# Mutating a minibinder against a sunflower protein

The target is the reverse transcriptase zinc-binding domain-containing protein from Helianthus annuus.

Target sequence: MLNLEIESINGMSIGFSPIRRGVPFSDCLCSRCGMGAEDPDHIFIGCLWARSIWWSILVWMRISFPVDIVNINELMVYIHKQPGSSRWKRVVYTVALATIWRLWNARNEMIFNGRFIPVSSTVDLIKEDAFLWLNNRSNIKSLSWENWGMFDISCLM

Starting binder sequence: SEEEQIEKLEKILEKRFEEVMEELGISDENLSMSGLGSILFILYKEEIEGGSPYSDKVIKKALKRIFLKAADKIMQ

Predicted starting complex, target first:
């Protein structure tokens, strides 16, 4: 075992230290759903709370939710493989990154600040982040907030 | 200004990110999305427990920029 703050899984260290420092590893339950071990794939896709967010986001983008995927890398590959124009794929990729960031942030809010962020609030924040990132990173400035809410990106075509 | 603080902290945290990768034996080719999340957690934890002079808002904005850069490399 490495030091108390860093542990390895398949050659990759996982730093879920508040729970690991003074508690047996088998007692590490997800801070979001209260079920399952708190590991990277659980946090990003395995947790029922995280899956609810992905379901909402994918439905909004009109992409089928892949119920059998429980690995975040597989999910990103699945999303990347969806048919669409290069611009459509750029939008979908940006939304996926915003989702991962907000899942990460929500976990940290619970662990360090004791704040539980609801699914609906997290989904709203994801849509807001992605909208801003598209305007700033991709120089896509013709997109209105109203059309974005319906995932109407026809103006980018 | 806040932007200057974010830029300064981002550079500091980028160096720390590379150090953590070396300590863990992780190369750019081996970095996964889940590994990225773990490294960002370590960086965030070190800042808030180490008495950072930066606000939580500035820390998270700097980490967000690092996240976006690293995620782009992972997915290319």
């Amino acid at each position: 075992m490495l030091n108390l703050e860093i542990e390895s899984i398949n050659g990759m260290s996982i730093g879920f230290s508040p729970i690991r420092r003074g508690v047996p590893f088998s007692d590490c339950l997800c801070s979001r759903c209260g079920m399952g071990a708190e590991d990277p794939d659980h946090i990003f896709i395995g947790c029922l709370w995280a899956r609810s967010i992905w379901w909402s986001i994918l439905v909004w983008m009109r992409i089928s939710f892949p119920v059998d995927i429980v690995n975040i890398n597989e999910l990103m590959v699945y999303i990347h493989k969806q048919p669409g124009s290069s611009r459509w794929k750029r939008v979908v990729y940006t939304v996926a990154l915003a989702t991962i960031w907000r899942l990460w942030n929500a976990r940290n809010e619970m662990i360090f600040n004791g704040r539980f962020i609801p699914v609906s609030s997290t989904v709203d924040l994801i849509k807001e982040d992605a909208f801003l990132w598209l305007n700033n990173r991709s120089n896509i400035k013709s997109l209105s907030w109203e059309n974005w809410g319906m995932f109407d990106i026809s103006c980018l075509m | 200004s806040e932007e200057e603080q974010i830029e300064k902290l981002e550079k500091i945290l980028e160096k720390r990110f590379e150090e953590v990768m070396e300590e863990l034996g992780i190369s750019d080719e081996n970095l996964s999305m889940s590994g990225l999340g773990s490294i960002l957690f370590i960086l965030y934890k070190e800042e808030i427990e180490g008495g950072s002079p930066y606000s939580d808002k500035v820390i998270k904005k700097a980490l967000k920029r690092i996240f976006l850069k690293a995620a782009d490399k992972i997915m290319q």

All structures and binding effects described here are computed predictions, not experimental findings.

## Trial 1: I42->V and L68->F

This variant's predicted affinity falls below that of the parent, meaning the best design so far. Binder position 42, in helix 2, makes no consistent contact with either side chain. In helix 3, L68 rests against target L97, W133 and R137, while phenylalanine trades R137 for A98. Binder F41 and K60 gain some packing, but the pair is discarded.

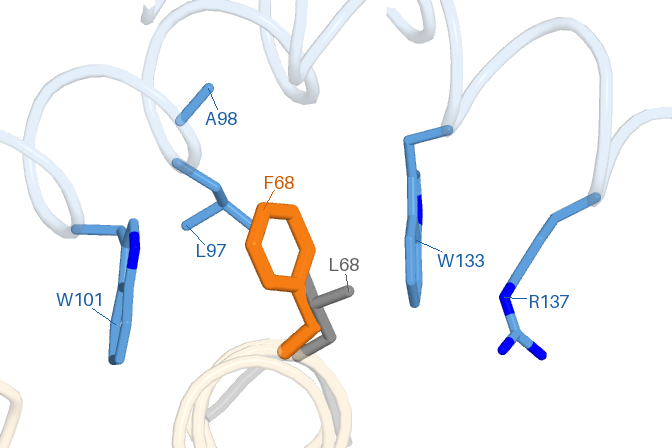
L68->F near target L97, A98, W101, W133 and R137, with the old side chain gray, the new one orange and target residues blue. Each close-up shows one of several predicted models, with close polar atoms joined by dashes; the text follows the consensus of the predictions, so the two can differ.

## Trial 2: Y44->I and E49->D

The prediction marks this pair as strongly affinity-reducing. In helix 2 of the parent, Y44 lies against target W104, N108 and F112, whereas E49 only grazes F112. The variant cannot be placed reliably on the target. Losing the broad aromatic ring is the likelier cause, though the mutations are not separated.

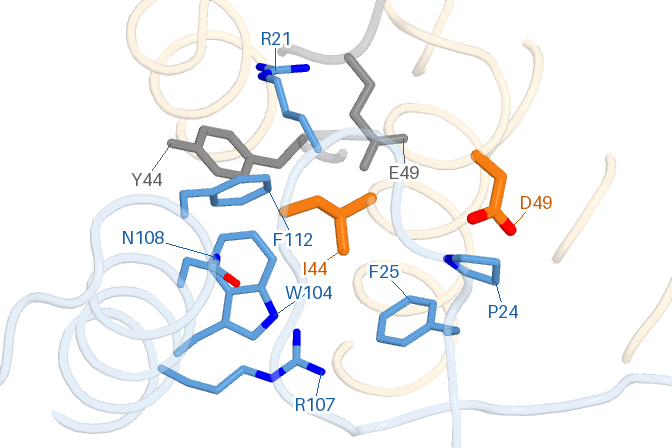
Y44->I and E49->D, with target residues including W104, N108 and F112.

## Trial 3: I42->M

Built from the parent, this variant is predicted to be the weaker binder. Methionine, like isoleucine, finds no lasting partner on the target, yet the binder shifts position. The contacts do not explain the loss.

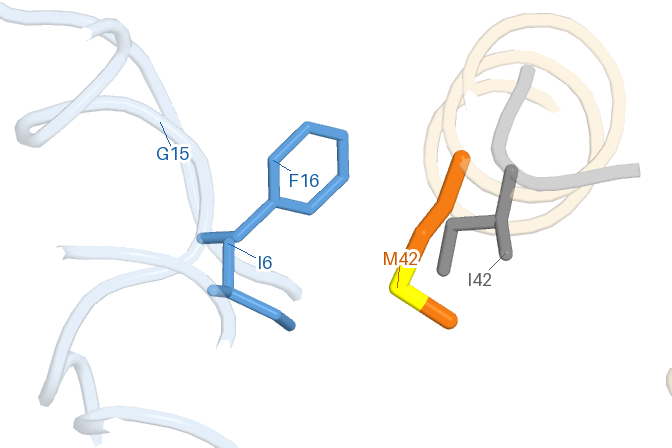
I42->M, with target I6, G15 and F16.

## Trial 4: D72->E

Taken alone, D72->E is expected to bind less tightly than the parent. Binder D72, in helix 3, forms a hydrogen bond with target Y93 and a salt bridge with R137. Glutamate keeps the salt bridge, but the binder moves, and both this position and neighboring A71 lose their hydrogen bonds to Y93. The extra methylene probably spoils the geometry even though the charge is conserved.

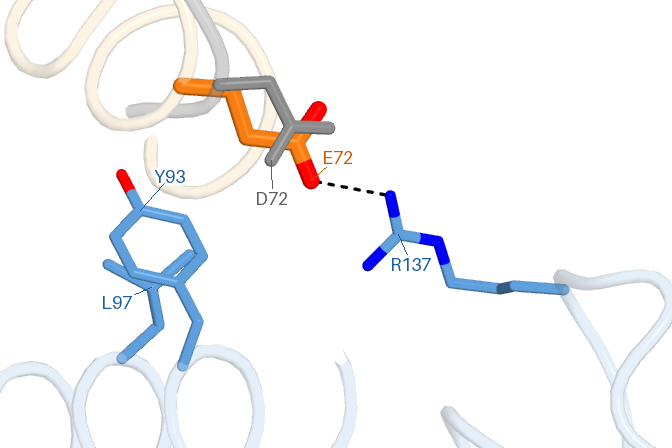
D72->E, with target Y93, L97 and R137.

## Trial 5: A71->R

Per the model, binding after A71->R moves sharply downward. Binder A71 sits against target L97 and makes a backbone hydrogen bond with Y93. With arginine, no dependable binding arrangement emerges. A long, charged side chain probably cannot fit where the helix approaches the target so closely.

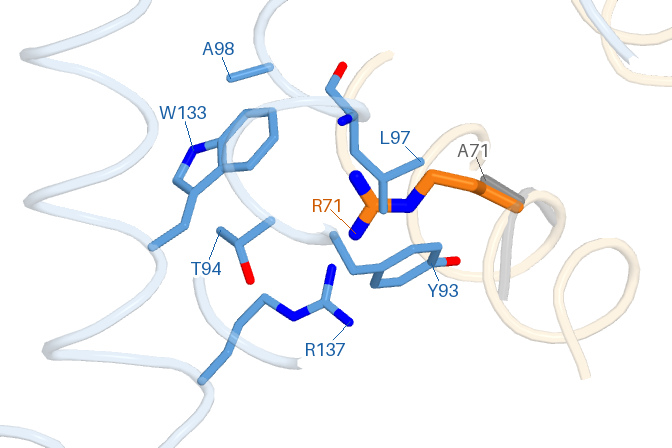
A71->R laid onto the parent's pose, with target residues including Y93 and L97.

## Trial 6: L68->F

In this variant, the modelled association with the target is weaker than in the parent. As in trial 1, phenylalanine keeps target L97 and W133 and exchanges R137 for A98. Here binder K64 also loses its packing against W133. With the mutation isolated, the rigid ring appears to suit this hydrophobic patch less well than leucine.

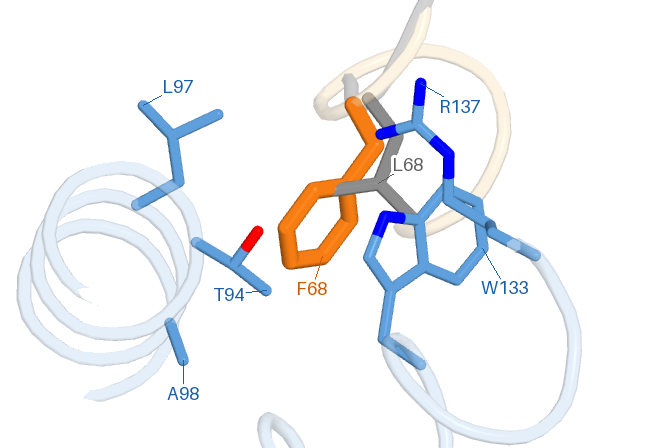
L68->F, with target T94, L97, A98, W133 and R137.

## Trial 7: G35->K and K60->S

The variant's predicted affinity decreases. Binder position 35, in helix 2, has no regular target contact before or after. In helix 3, K60 forms a hydrogen bond with target N105 and a salt bridge with E109, while the short, neutral serine merely brushes W101 and N105. The binder shifts and its D56 leaves the like-charged E109, but that relief seems insufficient to offset the lost bonds.

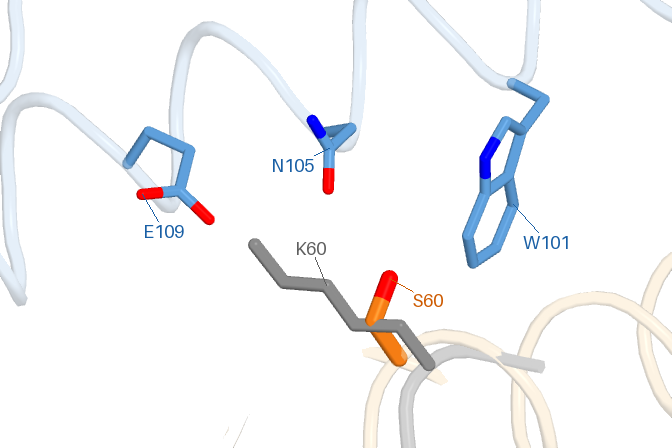
K60->S, with target W101, N105 and E109.

## Trial 8: A71->L

The model rates A71->L as severely affinity-reducing. Leucine might seem a natural partner for target L97, which binder A71 touches, but the variant has no reliable placement. Since both a charged and a hydrophobic replacement fare badly, size is probably the constraint.

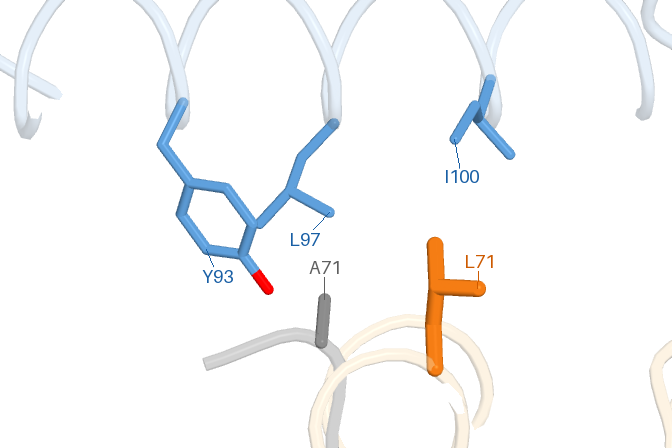
A71->L, with target Y93, L97 and I100.

## Trial 9: F67->D

Made from the parent, this variant is by far the weaker binder in the prediction. Binder F67, in helix 3, nestles against target L97, I100 and W101. With aspartate, the model finds no convincing complex. The mutation removes a large nonpolar surface and offers a charge to a hydrophobic patch, both plausibly costly.

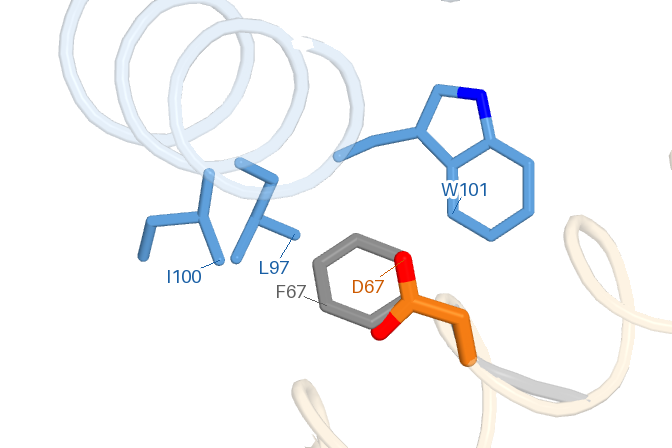
F67->D laid onto the parent's pose, with target L97, I100 and W101.

## Trial 10: F67->Q

On its own, F67->Q is expected to bind much less tightly than the parent. Glutamine is neutral and longer than aspartate, yet the binder's position is again uncertain. Charge alone therefore seems not to be the problem: target L97, I100 and W101 probably need the ring's hydrophobic bulk.

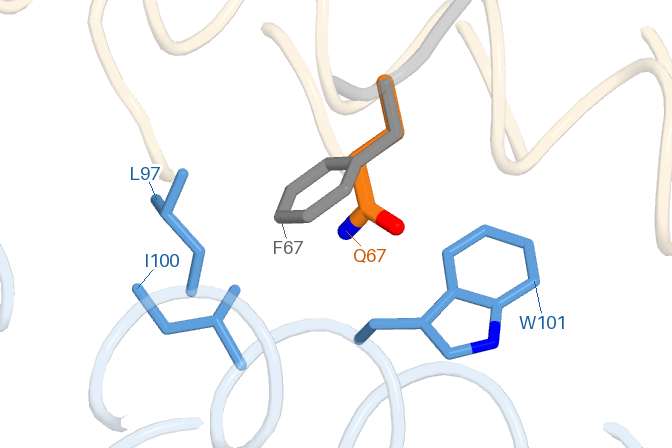
F67->Q laid onto the parent's pose, with target L97, I100 and W101.

## Trial 11: G35->S and L40->I

Computed binding moves steeply downward from the parent. Binder position 35 still has no consistent partner, and position 40, also in helix 2, still meets target W104, but the binder shifts. Isoleucine's branch near the backbone may disturb the helix or its fit, though the contacts neither explain the drop nor single out a mutation.

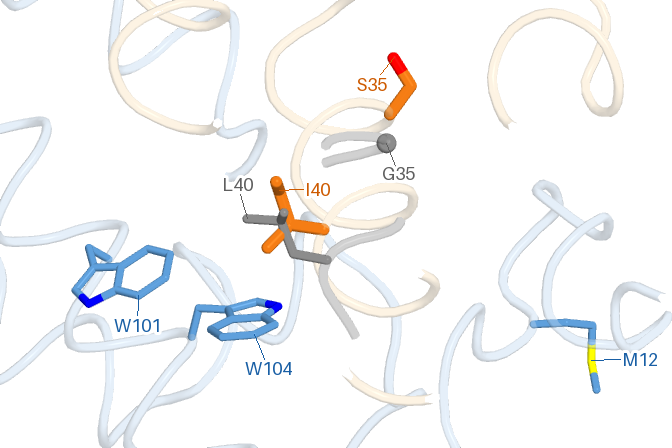
L40->I and G35->S, with target M12, W101 and W104.

## Trial 12: G35->K

With G35->K, the predicted hold on the target is stronger than the parent's. Lysine makes no persistent contact itself, but nearby binder M33 gains packing against target M76. Lysine favors a helix more than glycine does and may steady this segment. The result also points to K60->S as the liability in trial 7. This variant becomes the parent.

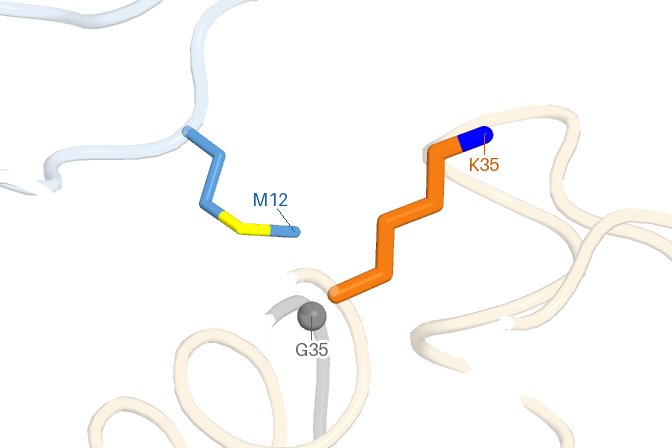
G35->K, with target M12.

## Trial 13: D56->Y and M75->V

The variant's predicted affinity decreases greatly. In binder helix 3, tyrosine replaces the like-charge approach of D56 to target E109 with packing on E109 and hydrogen bonds to E109 and N113. However, valine loses the contacts that M75 makes with target M76, H80 and Y93, and the binder shifts. Losing methionine's reach probably outweighs any local gain, though neither mutation is tested alone.

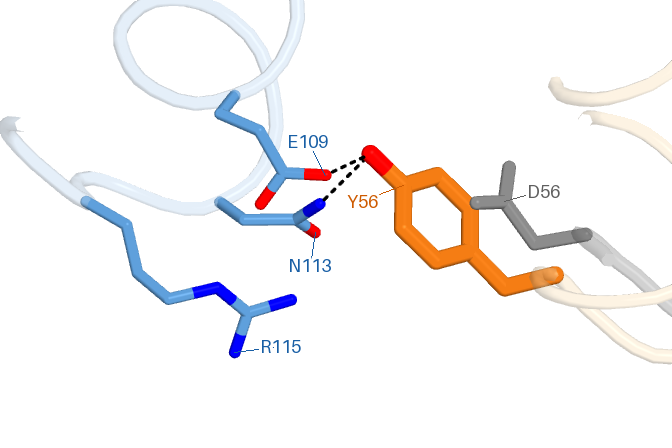
D56->Y, with target E109, N113 and R115.

## Trial 14: I48->R

The prediction classes I48->R as affinity-enhancing. Binder I48, in helix 2, simply leans on target F112. Arginine preserves that packing and adds hydrogen bonds to the F112 backbone and to N113. Its long nonpolar stem and polar tip appear well matched to an aromatic residue bordered by polar groups. The mutation joins K35 in the parent.

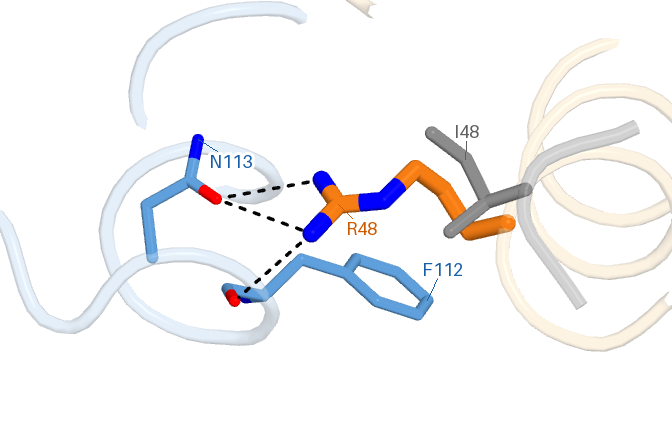
I48->R, with target F112 and N113.

## Trial 15: G37->L and K45->E

Built on that parent, this variant is predicted to be the stronger binder. Both mutations lie in helix 2. G37 scarcely reaches target F44 and W104, whereas leucine settles against F44 and I100, plausibly filling a hydrophobic gap. Glutamate keeps the contact K45 has with target F112 and adds the loop residue P18. Elsewhere, binder D72 gains a backbone hydrogen bond with Y93, and M33 loses I72. The credit cannot be divided, and both mutations are carried forward.

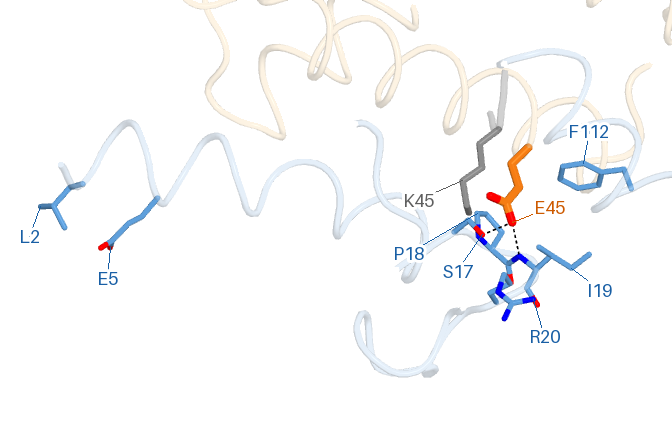
K45->E, with target residues including P18, R20 and F112.

## Trial 16: K35->R and F67->V

Taken together, these mutations are expected to loosen binding greatly. Arginine loses the faint contact of binder K35 with target N10. Valine only skims W101, giving up the packing of F67 on L97, I100 and W101. The binder shifts, gaining contacts through L40 and K60 but losing some through S34, F41 and L68. Given trials 9 and 10, the missing ring is the likelier cause, suggesting that a small hydrophobic residue is not enough.

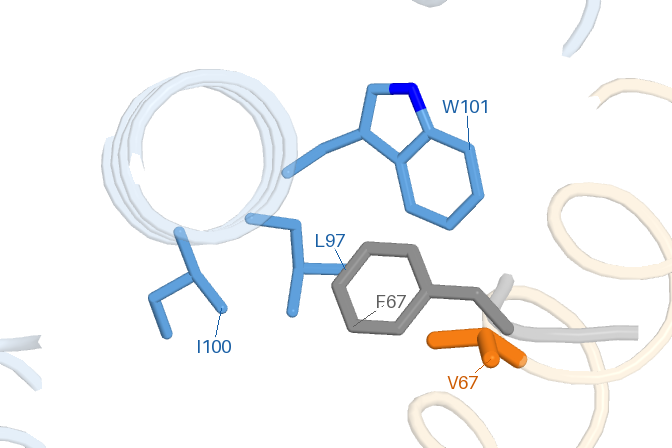
F67->V, with target L97, I100 and W101.

## Trial 17: K35->E and K64->L

Per the model, binding moves neither clearly up nor down. Glutamate drops the glancing contact with target N10. In binder helix 3, leucine lies against target W101 and W133 just as K64 does, suggesting that lysine serves here mainly through its nonpolar stem. Binder S34 loses a hydrogen bond to N73, and D72 loses its bonds to Y93, so gains and losses may cancel. The parent is retained.

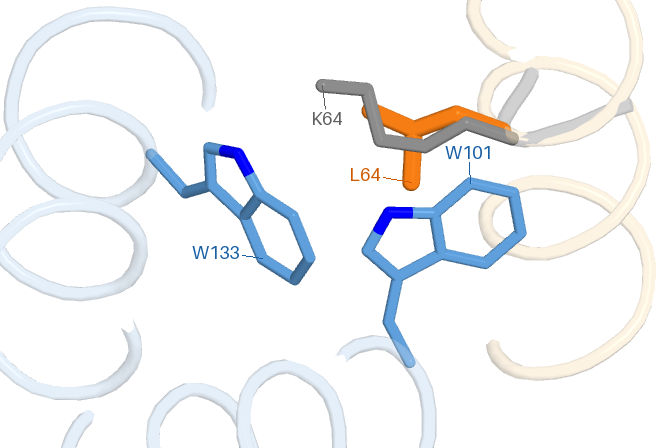
K64->L, with target W101 and W133.

## The resulting design

The best design overall comes from trial 15 and carries G35->K, G37->L, K45->E and I48->R. It is predicted to bind far better than the starting design, with a confidently modelled interface.

Final binder sequence: SEEEQIEKLEKILEKRFEEVMEELGISDENLSMSKLLSILFILYEEEREGGSPYSDKVIKKALKRIFLKAADKIMQ

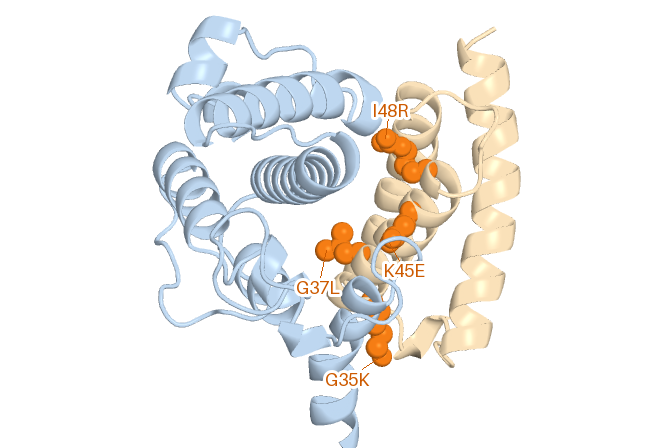
The final complex, with the target pale blue, the binder pale orange and side chains that differ from the start as orange spheres.

## What this target wants

The predictions favor hydrophobic coverage of the target helix bearing L97, I100, W101 and W104. Binder helix 3 supplies a large ring at 67, leucine at 68, a small alanine at 71 and a nonpolar stem at 64, with M75 reaching target M76, H80 and Y93. Helix 2 contributes M33, L37, L40 and the aromatics F41 and Y44.

Around this core, the predictions favor polar side chains with the appropriate reach: binder K60 for target N105 and E109, D72 for Y93 and R137, and R48 for F112 and N113. Lysine is preferred to glycine at binder position 35 despite little direct contact, and E45 is favored in combination with L37.

They argue against enlarging A71, putting small or polar residues at 67, and even the conservative-looking L68->F, D72->E and I42->M. Shortening K60 also looks costly, while the evidence against replacing L40, Y44 and M75 comes only from paired mutations.